# Side-chain swaps in an antibody Fv modelled against human profilin-1

The binder covered a largely helical surface of human profilin-1, an actin-binding protein. The site comprised the helices near either end of the chain and their adjoining loops. Every structure and every effect on binding described here was computed, and none was measured.

Target sequence: AGWNAYIDNLMADGTCQDAAIVGYKDSPSVWAAVPGKTFVNITPAEVGVLVGKDRSSFYVNGLTLGGQKCSVIRDSLLQDGEFSMDLRTKSTGGAPTFNVTVTKTDKTLVLLMGKEGVHGGLINKKCYEMASHLRRSQY

Starting Fv: VH: QVQLVQSGAEVKKPGASVKVSCKASGYTFTWYSINWVRQAPGQGLEWMGEIELERLLTYYDEKFQGRVTMTRDTSISTAYMELSRLRSDDTAVYYCARPPGYFLSPLDYWGQGTTVTVSS VL: DIQMTQSPSFLSASVGDRVTITCRASQSVYKLLAWYQQKPEKAPKRLIYKASSLQSGVPSRFSGSGSGTEFTLTISSLQPEDFATYYCQQTYSEPQTFGQGTKLEIK

Folding the sequences together gives this model.
Amino acid sequence: AGWNAYIDNLMADGTCQDAAIVGYKDSPSVWAAVPGKTFVNITPAEVGVLVGKDRSSFYVNGLTLGGQKCSVIRDSLLQDGEFSMDLRTKSTGGAPTFNVTVTKTDKTLVLLMGKEGVHGGLINKKCYEMASHLRRSQY
Amino acid sequence: QVQLVQSGAEVKKPGASVKVSCKASGYTFTWYSINWVRQAPGQGLEWMGEIELERLLTYYDEKFQGRVTMTRDTSISTAYMELSRLRSDDTAVYYCARPPGYFLSPLDYWGQGTTVTVSS
Amino acid sequence: DIQMTQSPSFLSASVGDRVTITCRASQSVYKLLAWYQQKPEKAPKRLIYKASSLQSGVPSRFSGSGSGTEFTLTISSLQPEDFATYYCQQTYSEPQTFGQGTKLEIK
Repeated sequence: AGWNAYIDNLMADGTCQDAAIVGYKDSPSVWAAVPGKTFVNITPAEVGVLVGKDRSSFYVNGLTLGGQKCSVIRDSLLQDGEFSMDLRTKSTGGAPTFNVTVTKTDKTLVLLMGKEGVHGGLINKKCYEMASHLRRSQY
Repeated sequence: QVQLVQSGAEVKKPGASVKVSCKASGYTFTWYSINWVRQAPGQGLEWMGEIELERLLTYYDEKFQGRVTMTRDTSISTAYMELSRLRSDDTAVYYCARPPGYFLSPLDYWGQGTTVTVSS
Repeated sequence: DIQMTQSPSFLSASVGDRVTITCRASQSVYKLLAWYQQKPEKAPKRLIYKASSLQSGVPSRFSGSGSGTEFTLTISSLQPEDFATYYCQQTYSEPQTFGQGTKLEIK
């Protein structure tokens, strides 16, 4: 089973609209993602913002993921024992916004975006559990 | 093999507290959550709450908020549920359970149950 | 809170019958729905998770279907050991509420 199997697993319960597993070391790249959605377009520069040392500028300026603008709600991405970051997509004109969690393992970032109305707590719980699974598998 | 062993039956008076223990063995204790579920005599299952053991995050049904506390002691692989200000309608069998995680073993495991009787 | 309503509350059937139990959620729980079997004086046993996935070790005569607000548990050919009470549980949001139960008796 390739990395796409993890994406399928994250998507199986119908609560999420997008998911990705991204390598952040050396030459960052998307290892797997939902095709035709947002996270498949994540760039090395966007990965650099996520794992970078500056943990304050994105609270003021937001950040992007595959070009999708997001607000940072809570950042513990580099914090031992947590390794998670919660975000909300930004929109204009009253379009819906979605909860996003990014989690970090030794080799990857796991990103998950909920459907409209899906609680951020559920997205965090799912994303955290996938990351924990990957860490136990030496990733 | 995975096992959850709960503390023994309790008889309490209204207004007292009870603390039920749930000792886990056969797996890495902190990798899974522990759920607490109760069942009054002749009644259905009632979810009380969950403790995520790695991050020590707790989630309680609002019905019990302010009366229930879920804790753990990782050195002895034991989870606890304490319910205070007991009433007669708290008489029930209390179960601890280890549900599967999203990406872990699909099997769930339940303790044997702890009967708590609240009578004046 | 999400209310889970099972029907029927009580069901009597013969060995070999096909049995269907339904569960309705007051709002969408997507596919985050589990089914449990409980025999008298025993802890519950999970049969189905994510609406339709069969737990390891559960006989293939058990199946689940549905998403959103409507779910079914089907026993394709009822066996004597299937006499029990069955519960659905939504696992989408806290509190992770159970249905009221369906007591299945063998004629």

Binder residues carry the prefix H: (heavy chain) or L: (light chain), and target residues carry none. Numbering is sequential along each chain.

## Round 1

In H:W31D/H:R55M/L:S93L, the outgoing tryptophan had rested against R136, and the serine had grazed H119. The arginine had paired with E82, hydrogen-bonded to N124 and lain against Y128.

The variant behaved as a severely compromised binder in the prediction, and the starting design remained the current lead. It could not be placed reliably on the target. Loss of the tryptophan and arginine contacts was a plausible cause, although no swap was tested alone.

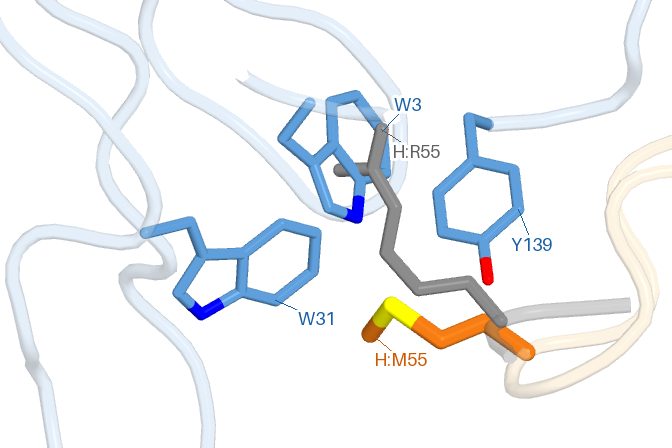
H:R55M with target W3, W31 and Y139, the old binder overlaid on the new pose (old side chain gray, new orange, target blue). These views use one predicted model apiece and draw its polar contacts as dashes; the description keeps to bonds found in a majority of the models.

## Round 2

H:R55K/L:Y92A replaced the same arginine and a CDR-L3 tyrosine that touched T15, V118, H119 and L122.

Swapped into the current lead, the pair sharply impaired predicted binding and was dropped. No dependable pose emerged. Lysine keeps the charge but lacks arginine's flat, hydrogen-bonding guanidinium group, while alanine gives up most of the tyrosine's packing surface. Either loss could have mattered.

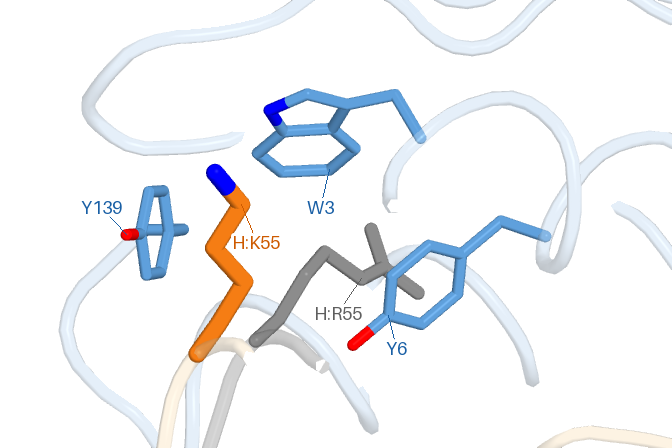
H:R55K with target W3, Y6 and Y139, the old binder overlaid on the new pose.

## Round 3

H:E54Q/H:F103W altered a glutamate hydrogen-bonded to Y128 and a CDR-H3 phenylalanine lodged among N9, L10, E129, M130 and H133.

The pair was predicted to be neutral for binding and was not kept. The glutamine still touched Y128, without the hydrogen bond. The tryptophan left N9, L10 and M130, lay against E129, H133 and R136, and hydrogen-bonded to the E129 backbone, perhaps offsetting those losses.

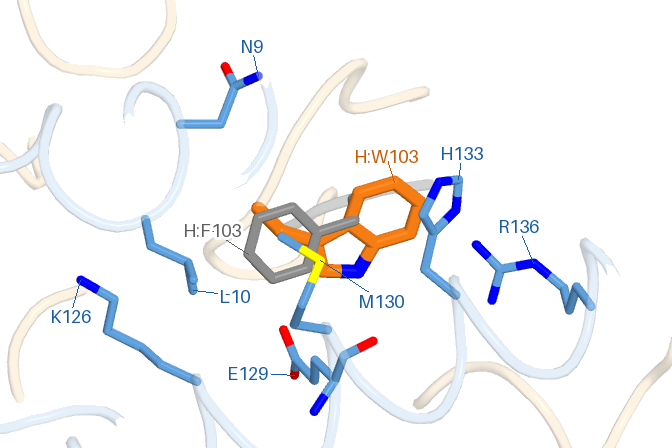
H:F103W with target N9, L10, E129, M130, H133 and R136.

## Round 4

H:Y32H/H:Y102L exchanged two tyrosines. H:Y32 had no persistent target contact, whereas H:Y102 leaned on K126 and E129 and made a backbone hydrogen bond to the latter.

The modelled complex suggested slightly tighter binding, and the variant became the current lead. Leucine retained the packing without the hydrogen bond, so an aromatic ring seemed unnecessary there. The histidine stayed clear of the target, and the contacts did not explain the gain.

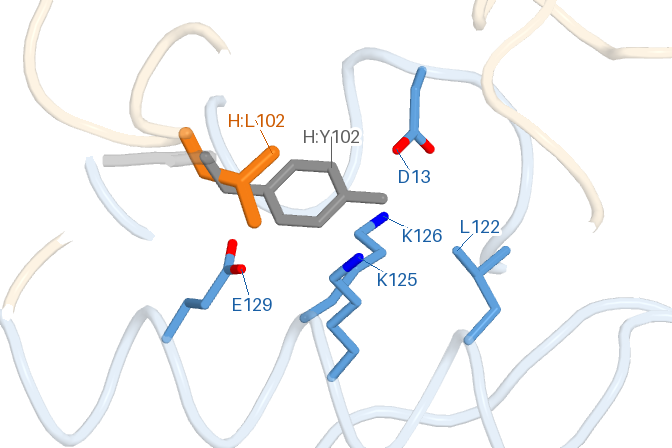
H:Y102L with target D13, L122, K125, K126 and E129.

## Round 5

H:W31Y/H:E54D changed the tryptophan against R136 and a glutamate that now formed a salt bridge with R136 and hydrogen bonds to Y128 and S132.

The variant was computed to be a weaker binder and was set aside. Tyrosine still met R136, but aspartate contacted only Y128. The shorter acid probably could not reach S132 and R136, although the smaller ring may also have contributed.

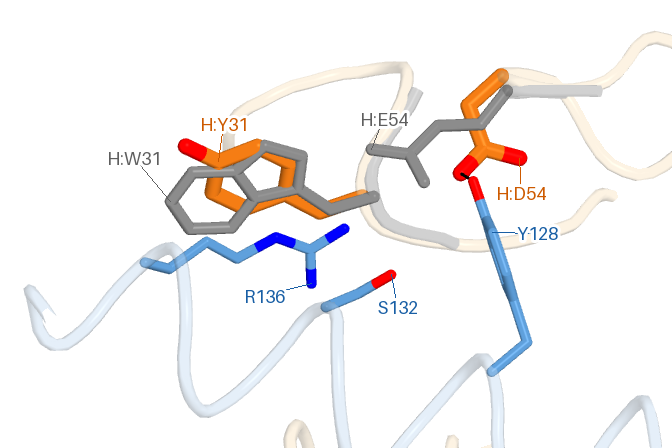
H:E54D and H:W31Y with target Y128, S132 and R136.

## Round 6

L:Y92I replaced a ring that lay over T15 and L122 in the current lead.

The swap left predicted binding essentially unaltered and was not adopted. Isoleucine held on to L122 but lost T15, suggesting that a sizeable aliphatic side chain could stand in for the ring.

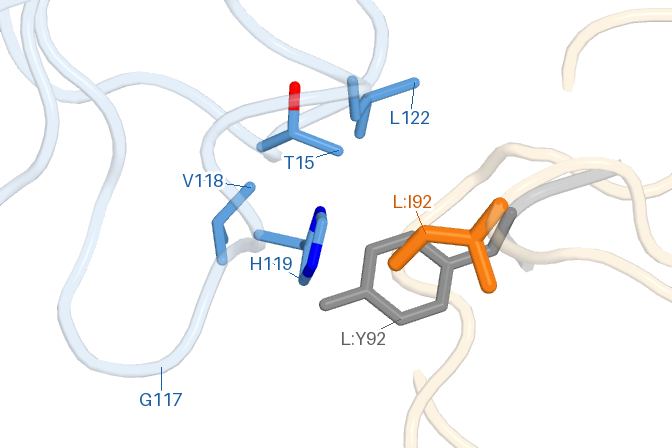
L:Y92I with target T15, G117, V118, H119 and L122.

## Round 7

Before L:L32Y/L:Y92W/L:Q96W, the leucine contacted D13 and T15, the tyrosine covered T15 and L122, and the glutamine only brushed K125.

The combination was predicted to be highly detrimental and was discarded. Its placement was uncertain. Every swap added bulk, which may have crowded the light-chain side of the interface.

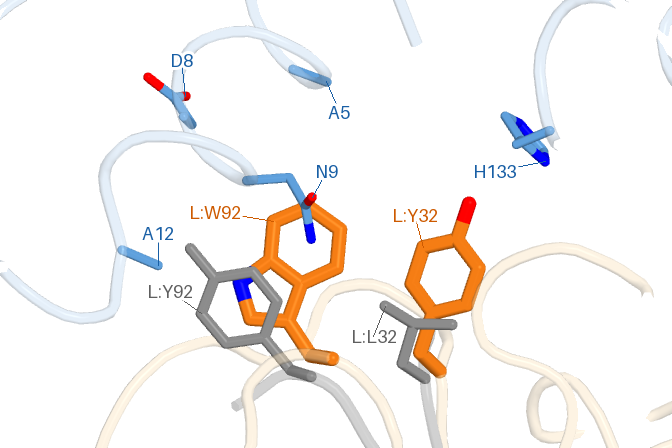
L:Y92W and L:L32Y with target A5, D8, N9, A12 and H133, the old binder overlaid on the new pose.

## Round 8

H:S33D/H:P106G changed residues in CDR-H1 and CDR-H3 that had no consistent contact with the target.

The modelled complex suggested little change in binding, and the current lead stood. The new aspartate and H:E52 both formed salt bridges with K125. Possibly offsetting this, the aspartate sat near the like-charged E129, and H:R55 lost its pairing with E82.

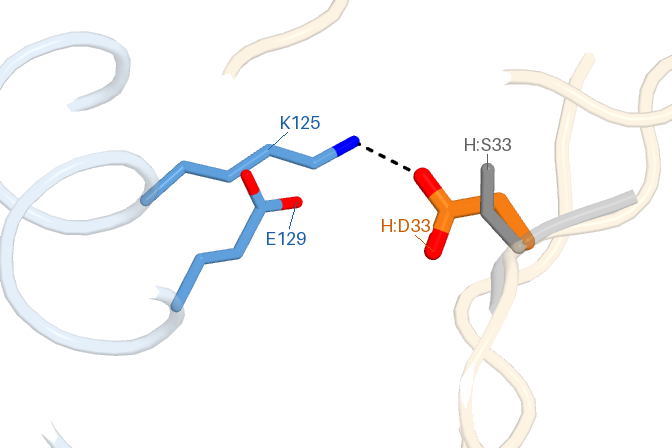
H:S33D with target K125 and E129.

## Round 9

H:L57K/H:P99E/L:T91S also replaced residues without lasting target contacts.

In the prediction, the variant behaved much like the current lead, which was retained. H:E99 paired with K125 but lay close to E129, so attraction and repulsion may have cancelled. H:K57 only skimmed N124, and L:S91 stayed off the target.

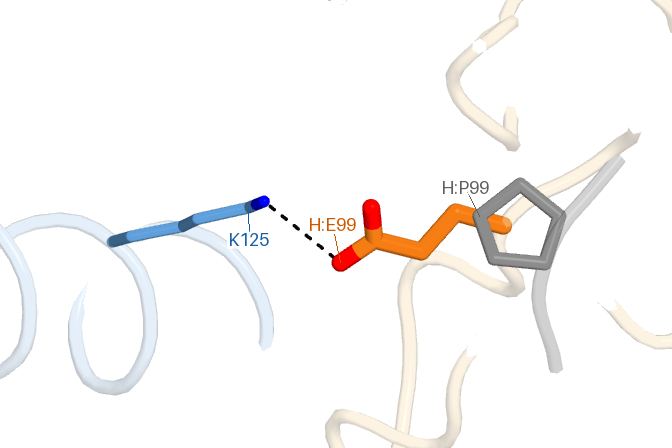
H:P99E with target K125.

## Round 10

H:F103H/L:K31I/L:L32N replaced the phenylalanine among N9, L10, M130 and H133, and the leucine against D13 and T15. The lysine had touched D13 and shared a backbone-to-backbone hydrogen bond with it.

Together the swaps greatly impaired computed binding and were rejected. No reliable pose was obtained. Putting polar side chains at nonpolar packing positions was a likely cause, though the effects could not be separated.

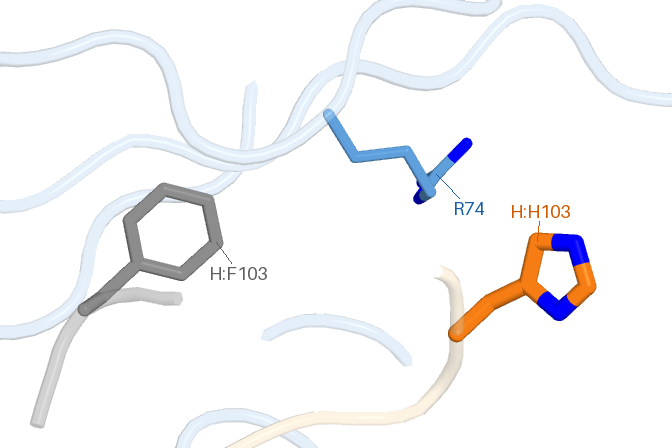
H:F103H with target R74, the old binder overlaid on the new pose.

## Round 11

H:D108A removed a CDR-H3 carboxylate that made no regular contact with the target.

The swap was predicted to be detrimental and was not kept. Alanine did not engage the target either. Elsewhere, H:E54 lost its hydrogen bond to S132, while H:W31 and H:L104 gained backbone hydrogen bonds to R136 and E129, respectively. These mixed shifts gave no clear explanation, but the aspartate may have supported the loop's shape.

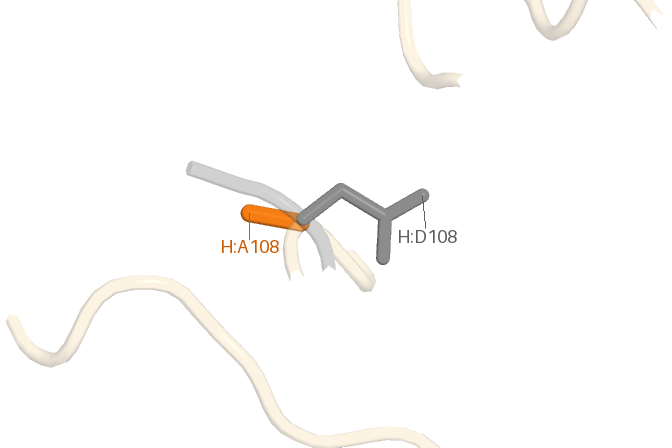
H:D108A, with no target residue near enough to be drawn.

## Round 12

In H:P106G/L:K31L/L:E94Y, only the lysine, on D13, had been in steady contact with the target. L:E94 had paired with K125 in the starting design but no longer did so.

The modelled complex suggested tighter binding, and the variant became the current lead. L:Y94 hydrogen-bonded to K125, H:E52 gained a salt bridge to the same lysine, and L:L31 preserved the D13 contacts. Better engagement of K125 may have helped, but no single swap could be credited.

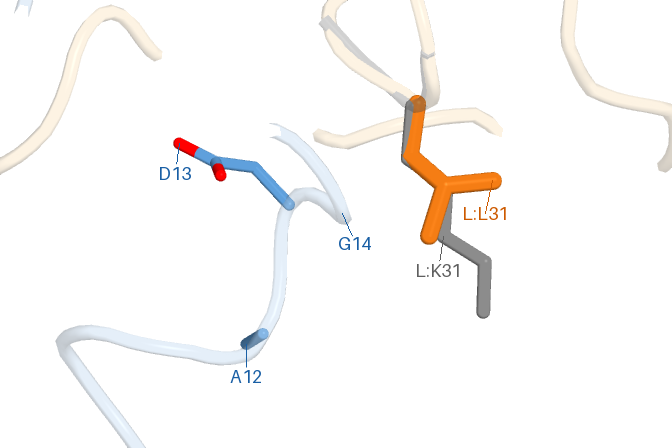
L:K31L with target A12, D13 and G14.

## Round 13

H:S33D, now made alone, replaced a serine that still lacked a stable target contact.

The variant behaved as a slightly improved binder in the prediction and became the current lead. The aspartate formed a salt bridge with K125 while again lying near E129. That repulsion may have kept the gain small.

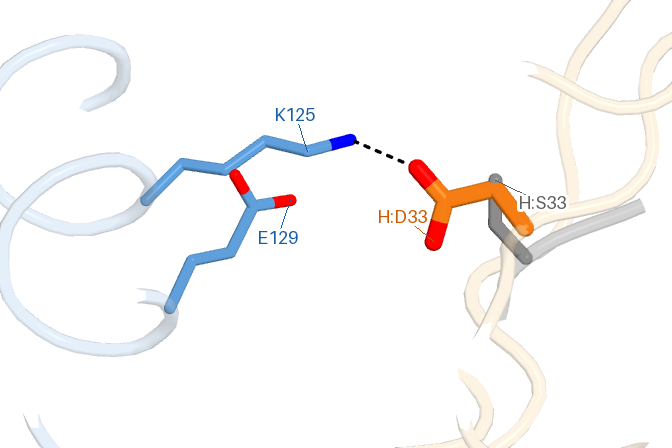
H:S33D with target K125 and E129.

## Round 14

H:D33S/H:E52D/L:L31K removed one acid paired with K125, shortened another, and restored lysine in place of the leucine on D13.

The change did not appreciably alter predicted binding and was not carried forward. Neither H:S33 nor H:D52 held K125, while L:K31 kept the D13 contacts. H:R55 regained its salt bridge with E82, which may have compensated in part.

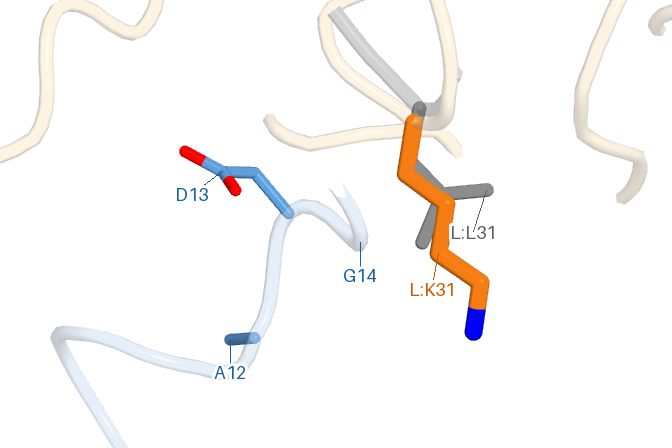
L:L31K with target A12, D13 and G14.

## Round 15

H:W31Y/H:E52D/L:L32Y changed the residues that met R136, K125 and D13, respectively.

The set was predicted to be strongly detrimental and was dropped. The complex had no trustworthy pose. L:L32Y had also featured in round 7, consistent with limited room beside D13, but it was never isolated, and H:W31Y had accompanied the decline in round 5.

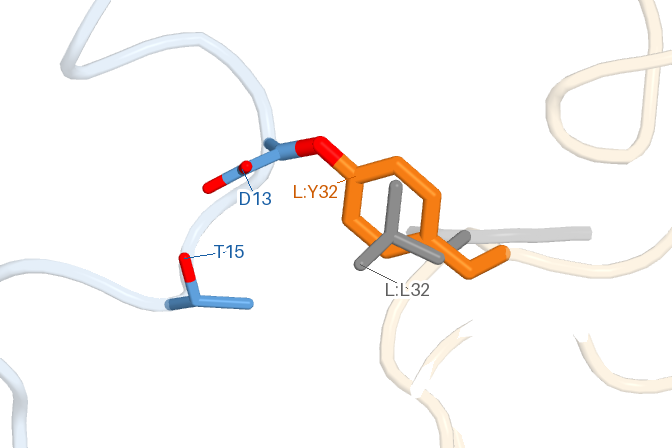
L:L32Y with target D13 and T15.

## Round 16

H:W31H/H:D33R/H:R55Y replaced the tryptophan on R136, the aspartate paired with K125, and the arginine contacting N124 and Y128.

Modelling suggested much looser binding, and the current lead was unchanged. The binder could not be positioned with confidence. An arginine facing K125 may have been repelled, and the other swaps may have disrupted contacts along the same helix.

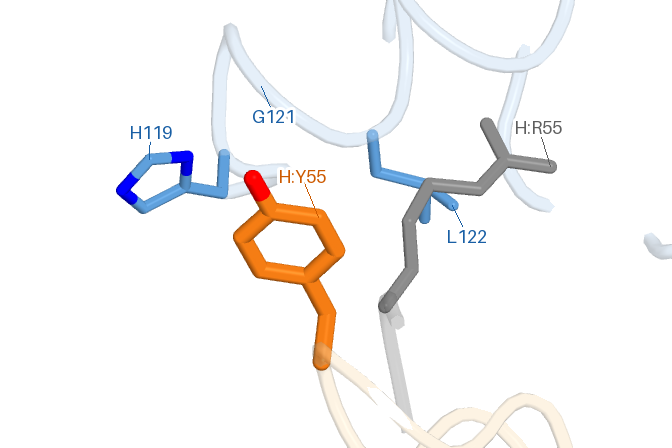
H:R55Y with target H119, G121 and L122, the old binder overlaid on the new pose.

## The best design and what the predictions favored

The round 13 variant ranked highest, with predicted binding far better than that of the starting Fv. It carried H:Y32H/H:S33D/H:Y102L/H:P106G/L:K31L/L:E94Y.

Final Fv: VH: QVQLVQSGAEVKKPGASVKVSCKASGYTFTWHDINWVRQAPGQGLEWMGEIELERLLTYYDEKFQGRVTMTRDTSISTAYMELSRLRSDDTAVYYCARPPGLFLSGLDYWGQGTTVTVSS VL: DIQMTQSPSFLSASVGDRVTITCRASQSVYLLLAWYQQKPEKAPKRLIYKASSLQSGVPSRFSGSGSGTEFTLTISSLQPEDFATYYCQQTYSYPQTFGQGTKLEIK

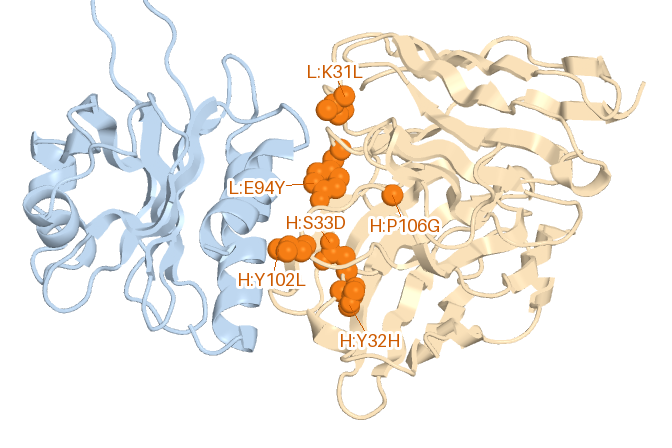
The final complex, with the target pale blue, the binder pale orange and side chains that differ from the start as orange spheres.

The predictions favored acids and hydrogen-bonding groups around K125, supplied by H:D33, H:E50, H:E52 and L:Y94. Extra acids brought little or no gain, perhaps because E129 lay nearby, and not every salt bridge appeared necessary. Along the same helix, the preferred arrangement had a large ring at H:31 against R136, a long polar side chain at H:54, and arginine at H:55 beside N124 and Y128.

Nonpolar packing carried most of the remaining interface. The higher-ranked designs had phenylalanine or tryptophan at H:103, leucine at H:102 and L:32, and tyrosine or isoleucine at L:92 over L122. L:Y30 covered G14, T15 and V118 but, like H:E50, was never varied. L:31 bonded to D13 through its backbone and accepted lysine or leucine.

The predictions disfavored removing H:D108, even though it made no steady target contact. With less certainty, because these swaps came in groups, they also argued against shrinking H:W31, shortening H:E54, replacing H:R55, facing K125 with a positive charge, putting polar residues at H:103 or L:32, enlarging L:L32, and using alanine or tryptophan at L:92.